Q: What are the target and the starting binder?

A: The target is a Fido domain-containing protein from Microlunatus, possibly just one domain of it: MTLRDPGLLAGALARPATWAFGTEVYPGLHTKAAALCDAINHSHPLIDGNKRLSWVLTVLFYRRNGHDLATTPDDGEKFVLSVAAGHRELADIASWLEKHSHELPA

The starting binder is a nanobody (VHH): QVQLQESGGGLVQAGGSLRLSCAASGRTSSITAVGWFRQAPGKEREFVAAIILIGGRTNYADSVKGRFTISRDNAKNTVYLQMNSLKPEDTAVYYCAAASIYSGTGLPDYWGQGTQVTVSS

Predicted complex (target, then binder):
């Protein structure tokens, strides 16, 4: 896993917390997760492996926030490919992630 | 590398309506929000309205809620401010502003030159 541009990675990691004109751009857990997933797949902070990175970081984002993101490896791969290909709007990404996530016990 | 151009300002009687346009050009793909600010003589520039381009959520200053509507034309990179029930207190230079996804402060990165709106009593 080779970092192409650390600034692109830092920017993608910061995207869920973006504000504009006093308004949160990505409100809520699932929209923030979608923003992170989308940012990695389209900014390409790595030379290779950006799809895998986006999935790993999205899972870690959920776990940091008391949720688990779980699906079959095949469905997860198909999903990330669809995001990277530009076939999903942010709302569709967020809906898919919400459907495949659940809260963890305290 | 984003240019914003306002149009639609002018003189209108109280109770009247105007629609302002903000056309964006250049490297617009990084823009996450577009908004309007205004500045009356001797006053600080104040927020009027904004639209978040992803999802279309809007936010308005309390002084304009119910009278002003911000919207966009997805095909033209253009944002509109429909101003109804105008009052003399709305007299100001109106500025279009845009924020990019790279803004660390949430403040506008780009500003237009402004368009005058004058509301006579």
């Amino acid at each position: 896993m080779t970092l192409r541009d650390p600034g692109l990675l830092a920017g993608a990691l910061a995207r869920p917390a973006t504000w504009a004109f006093g308004t949160e751009v990505y409100p809520g857990l699932h929209t923030k997760a979608a923003a992170l997933c989308d940012a990695i797949n389209h900014s390409h902070p790595l030379i290779d492996g950006n799809k895998r990175l986006s999935w790993v970081l999205t899972v870690l984002f959920y776990r940091r926030n008391g949720h688990d993101l779980a699906t079959t490896p095949d469905d997860g791969e198909k999903f990330v490919l669809s995001v990277a290909a530009g076939h999903r709007e942010l709302a569709d990404i967020a809906s898919w992630l919400e459907k495949h996530s659940h809260e963890l016990p305290a | 590398q984003v240019q914003l151009q306002e149009s639609g300002g002018g003189l209108v009687q109280a109770g009247g309506s105007l629609r302002l346009s903000c056309a964006a050009s250049g490297r617009t793909s990084s823009i996450t929000a577009v908004g309007w600010f205004r500045q009356a003589p001797g006053k600080e520039r104040e927020f009027v309205a904004a639209i978040i381009l992803i999802g279309g959520r809007t936010n308005y200053a309390d002084s304009v809620k119910g009278r002003f509507t911000i919207s966009r034309d997805n095909a033209k990179n253009t944002v509109y401010l429909q101003m109804n029930s105008l009052k003399p207190e709305d007299t100001a230079v109106y500025y279009c502003a845009a924020a990019s996804i790279y803004s660390g402060t949430g403040l506008p990165d780009y500003w237009g030159q402004g368009t005058q709106v004058t509301v006579s009593s």

Residues are numbered sequentially along each chain, without an antibody numbering scheme. All structures and outcomes here are computed, and none rests on a binding measurement.

Q: Where does the nanobody sit?

A: Mainly on a target loop running from T18 to P27. Binder A33, F37, A50, A97, A99 and P108 surround target F21, whose backbone hydrogen-bonds to binder G106. CDR2 covers target T23 to P27 and reaches the helical L90.

Q: The first variant is R57T+A99V+T105G. In CDR2, R57 bonds to the backbone of target E24 and V25 and rests on P27. In CDR3, A99 touches target F21, while T105 has no steady partner. What happens?

A: The set is expected to help and becomes the incumbent. T57 packs on target T23, V99 covers target A20 and F21, and G105 grazes target W19. Valine's extra nonpolar surface may outweigh the lost hydrogen bonds, though no substitution can be credited separately.

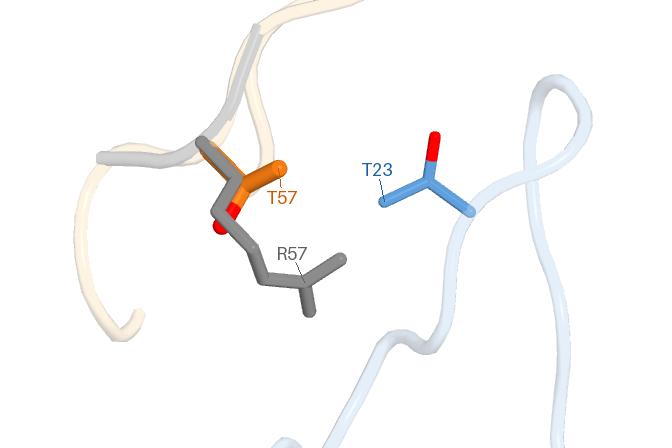
R57T beside target T23, with the old binder laid onto the new pose, the old side chain gray, the new one orange and target residues blue. Here and below, any dashes link polar atoms that lie close in one sampled model; only those that persist from model to model count as bonds in the text.

Q: In the incumbent, CDR2's N59 hydrogen-bonds to the backbone of target F21. What about N59D?

A: It is expected to hurt badly, leaving no reliable pose. Aspartate lacks asparagine's donor group, so it probably presents a negative charge to a backbone carbonyl.

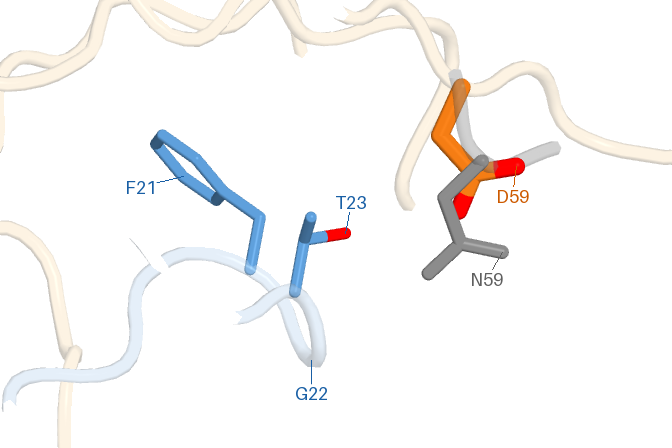
N59D with target F21, G22 and T23.

Q: And S29L+G105V+P108A? S29 in CDR1 grazes target E89, G105 grazes target W19, and P108 in CDR3 lies against target F21.

A: This is expected to hurt. L29 finds no steady partner, while V105 and A108 keep the old contacts. Losing proline's rigidity might matter, but the contacts offer little explanation.

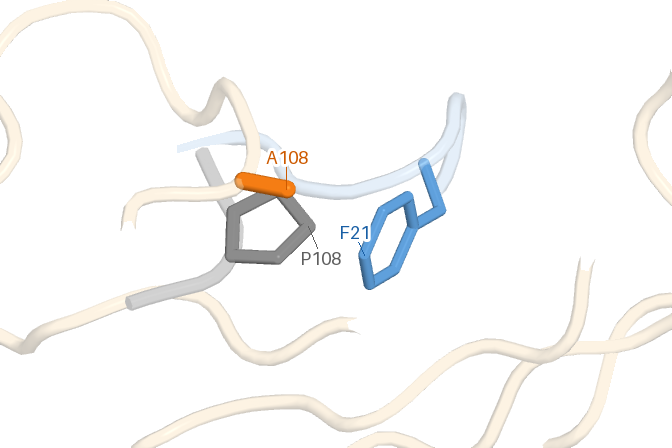
P108A beside target F21.

Q: T32 in CDR1 touches target V25, and P108 touches target F21. How does T32N+P108Y fare?

A: The pair is expected to hurt. N32 still meets target V25, but Y108 and framework F47 both lose target F21, despite new packing by binder A97 and I101. Tyrosine may be too large for proline's place.

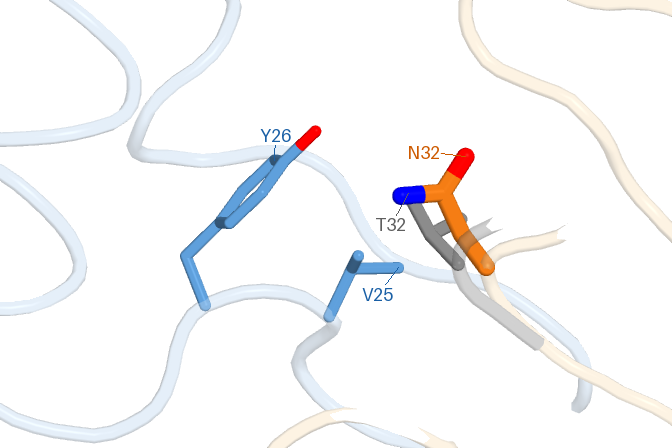
T32N with target V25 and Y26.

Q: What about A33I+I54N? A33 in CDR1 meets target F21, and I54 in CDR2 lies on target Y26, T31 and L90.

A: It is expected to hurt severely, and no dependable pose emerges. Isoleucine could crowd the target's phenylalanine, while asparagine brings a polar group to a largely hydrophobic patch. Either might suffice.

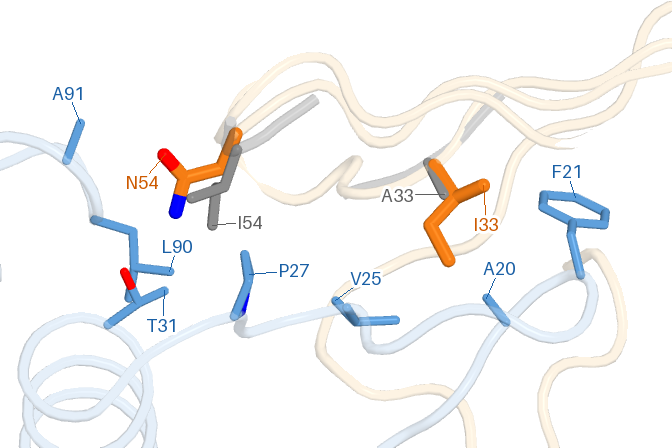
I54N and A33I laid onto the earlier pose, with target residues including F21, V25, T31 and L90.

Q: I52 in CDR2 sits against target T23 and V25. What does I52Y do?

A: This substitution alone is expected to hurt greatly, with no convincing placement of the binder. An aromatic ring probably cannot fit so close to the target loop.

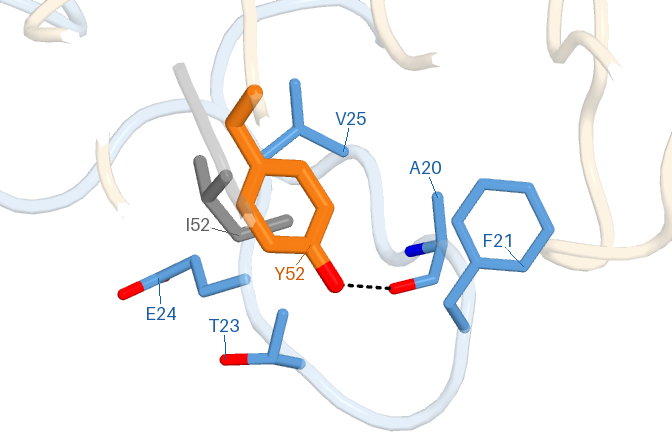
I52Y with target A20, F21, T23, E24 and V25.

Q: And I52S+G104S, changing that same isoleucine and a CDR3 glycine with no steady contact?

A: These are expected to help, and both enter the incumbent. S52 still touches target V25 and now bonds to its backbone, while binder T57 gains hydrogen bonds to target T23. S104 remains unengaged. A small hydroxyl side chain may let CDR2 pair more closely with the loop, though its effect is not isolated.

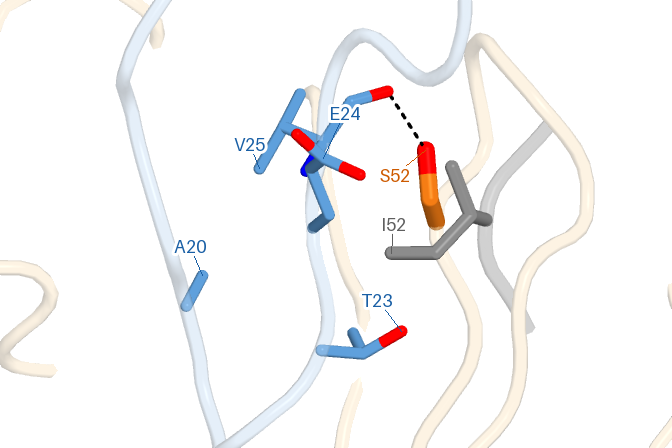
I52S with target A20, T23, E24 and V25.

Q: In CDR3, A97 brushes target F21 and P108 packs against it. What comes of A97S+P108T?

A: The pair is expected to hurt considerably. S97 still only brushes the ring, T108 loses it, and binder T57 gives up its backbone bond to target T23. Two hydroxyls probably make poor lining for a hydrophobic pocket.

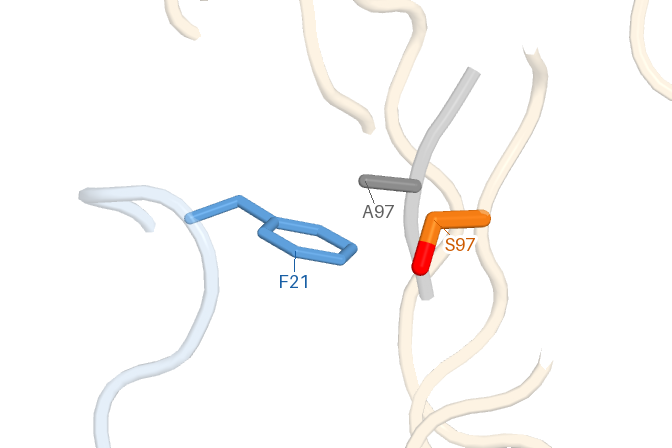
A97S beside target F21.

Q: How about V34M+I54A? V34 in CDR1 hardly reaches target F21, while I54 covers target V25, Y26 and L90.

A: No trustworthy pose results, and the variant is expected to hurt a great deal. Alanine removes hydrophobic surface, and since position 34 usually faces the nanobody's core, methionine might shift CDR1.

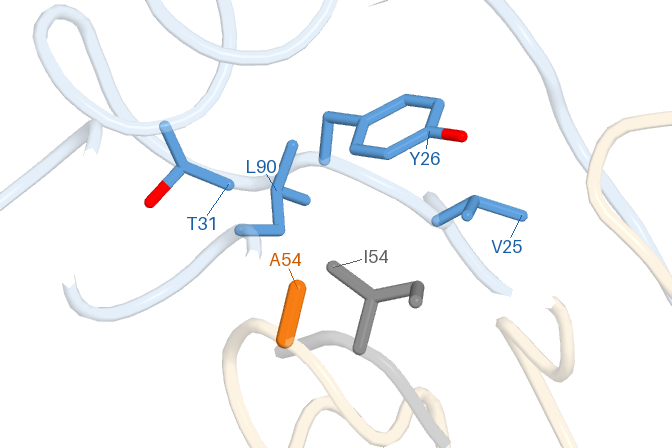
I54A with target V25, Y26, T31 and L90.

Q: T32 now only skims target V25 and Y26, and A50 in CDR2 touches target F21. What about T32F+A50I?

A: Together they are expected to hurt badly, with no settled pose. Both add bulk, and isoleucine may occupy space that target F21 needs.

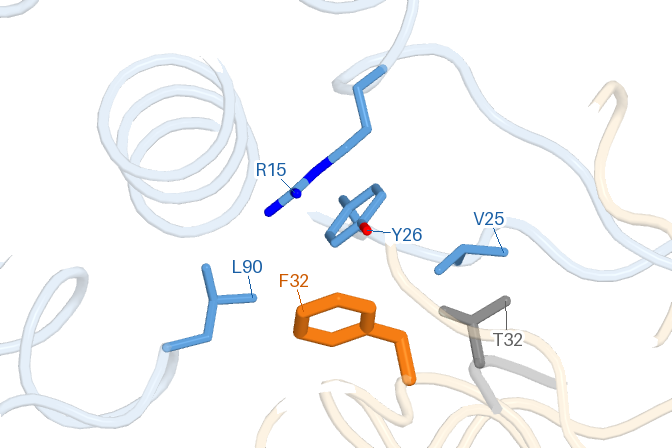
T32F with target R15, V25, Y26 and L90.

Q: What of I54A+P108E, with I54 on target V25, Y26 and L90, and P108 on target F21?

A: It is expected to hurt. A54 retains only target Y26, E108 has no steady contact, and CDR2's hydrogen bonds rearrange. Lost nonpolar packing is a likely cause. A pose survives here, suggesting that V34M contributes to the collapse of V34M+I54A.

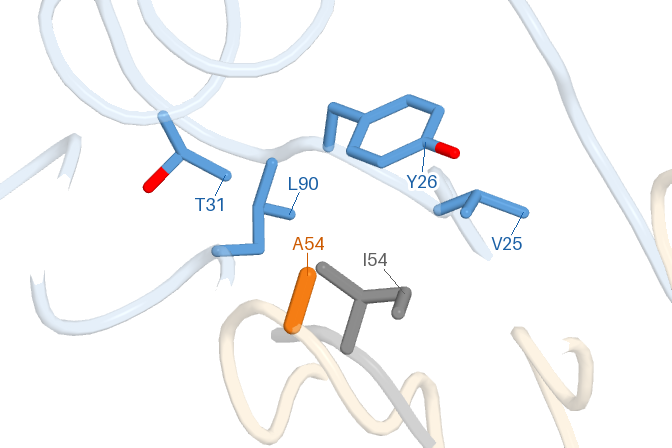
I54A with target V25, Y26, T31 and L90.

Q: In CDR2, G55 makes a backbone-to-backbone bond with target V25, while T57 bonds to target T23 and E24 and touches P27. How does G55D+T57S do?

A: It is expected to hurt heavily, and the binder finds no reliable position. Glycine may permit a turn that aspartate distorts, and serine gives up threonine's methyl group. Their effects cannot be separated.

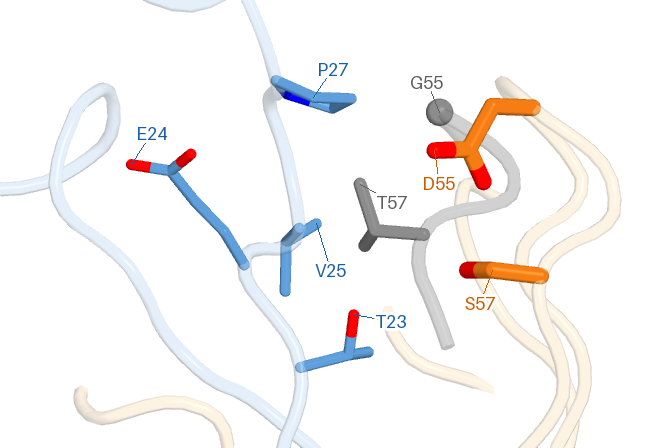
T57S and G55D with target T23, E24, V25 and P27.

Q: S52 bonds to and touches target V25, and I101 in CDR3 skims target R15 and Y26. What about S52I+I101S?

A: It is expected to make little difference, so the incumbent stays. I52 packs on target T23 and V25, binder T57 loses its bonds to target T23, and S101 skims the same residues. Packing seems to replace hydrogen bonding, so serine is not essential at 52.

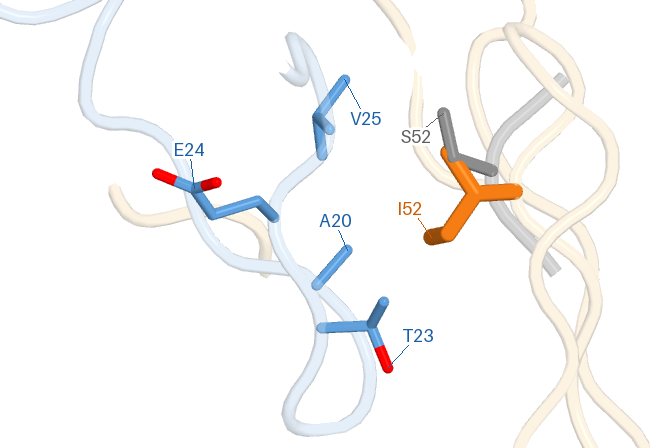
S52I with target A20, T23, E24 and V25.

Q: And A50G, where alanine presses on target F21?

A: This is expected to help, and it joins the incumbent. G50 only grazes the ring, but binder F47 and A97 now pack on it. Removing one methyl group probably lets target F21 settle more snugly among its other neighbours.

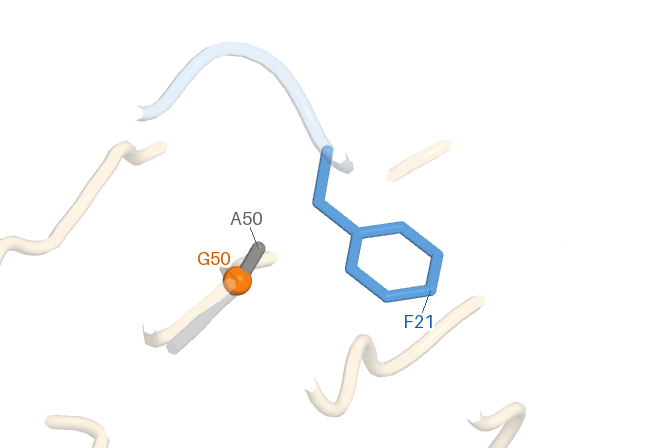
A50G beside target F21.

Q: What about G35K+T58N+G105D? G35 by CDR1, T58 in CDR2 and G105 lightly touch target F21, T23 and W19, respectively.

A: The trio is expected to hurt sharply, giving no credible pose. A long, charged lysine beside the phenylalanine pocket is the likeliest culprit, although the other substitutions could contribute.

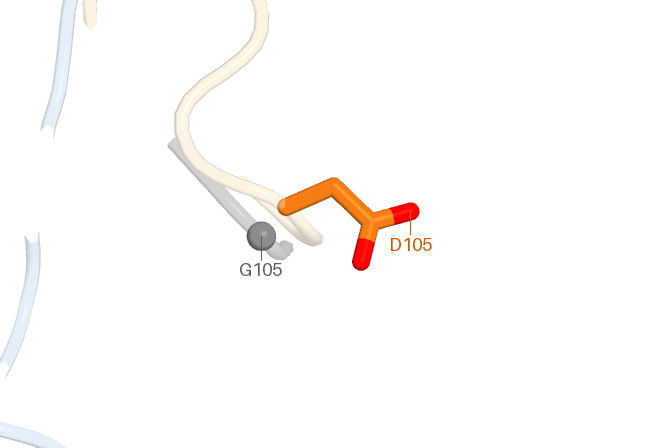
G105D laid onto the earlier pose, with no target residue near enough to be drawn.

Q: T58 grazes target T23, and G106 in CDR3 grazes target W19 and A20. How does T58Y+G106D fare?

A: It is expected to help, and both are carried forward. Y58 forms a backbone hydrogen bond to target T23, while D106 has no steady contact. Tyrosine may favor the strand shape needed for that bond, but the contacts do not show which substitution matters.

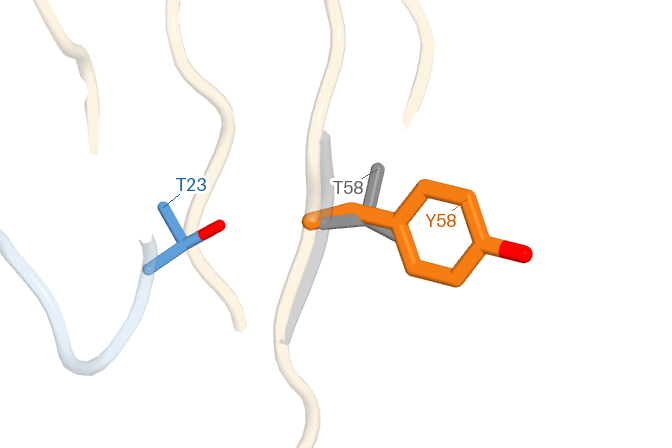
T58Y beside target T23.

Q: And A33M+G50V+S52V? A33 packs on target F21, G50 brushes target F21 and T23, and S52 bonds to and touches target V25.

A: These are expected to hurt greatly, leaving no firm pose. Methionine and valine together probably overfill the pocket. Size at 52 is a less likely cause, since the larger isoleucine fits there in earlier designs.

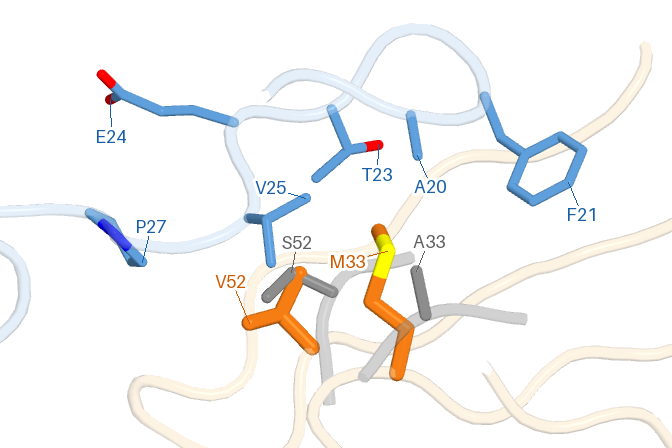
S52V and A33M with target residues including F21, T23 and V25.

Q: Which design is best overall?

A: The incumbent carrying A50G+I52S+R57T+T58Y+A99V+G104S+T105G+G106D: QVQLQESGGGLVQAGGSLRLSCAASGRTSSITAVGWFRQAPGKEREFVAGISLIGGTYNYADSVKGRFTISRDNAKNTVYLQMNSLKPEDTAVYYCAAVSIYSSGDLPDYWGQGTQVTVSS

It is predicted to be far better than the start, though its modelled interface is only moderately certain.

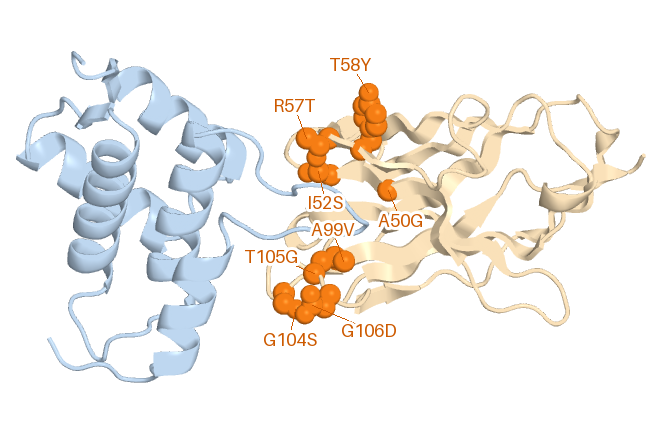
The final complex, with the target pale blue, the binder pale orange and side chains that differ from the start as orange spheres.

Q: What does this target want from a binder?

A: The predictions favor a roomy, nonpolar pocket for target F21, lined by binder A33, F37, F47, A97, V99 and P108, with glycine at 50 leaving space. Along the adjoining target loop, they favor hydrogen bonds from CDR2: N59 to the backbone of F21, T57 to T23 and E24, the Y58 backbone to T23, and S52 to V25, though isoleucine also appears workable at 52. Hydrophobic I54 covers target V25, Y26 and L90.

They most clearly disfavor aspartate at binder 59 and tyrosine at 52. On the weaker evidence of combined substitutions, they also argue against bulk at 33, 35 or 50, a small or polar residue at 54, and replacing P108 or the G55 and T57 pair.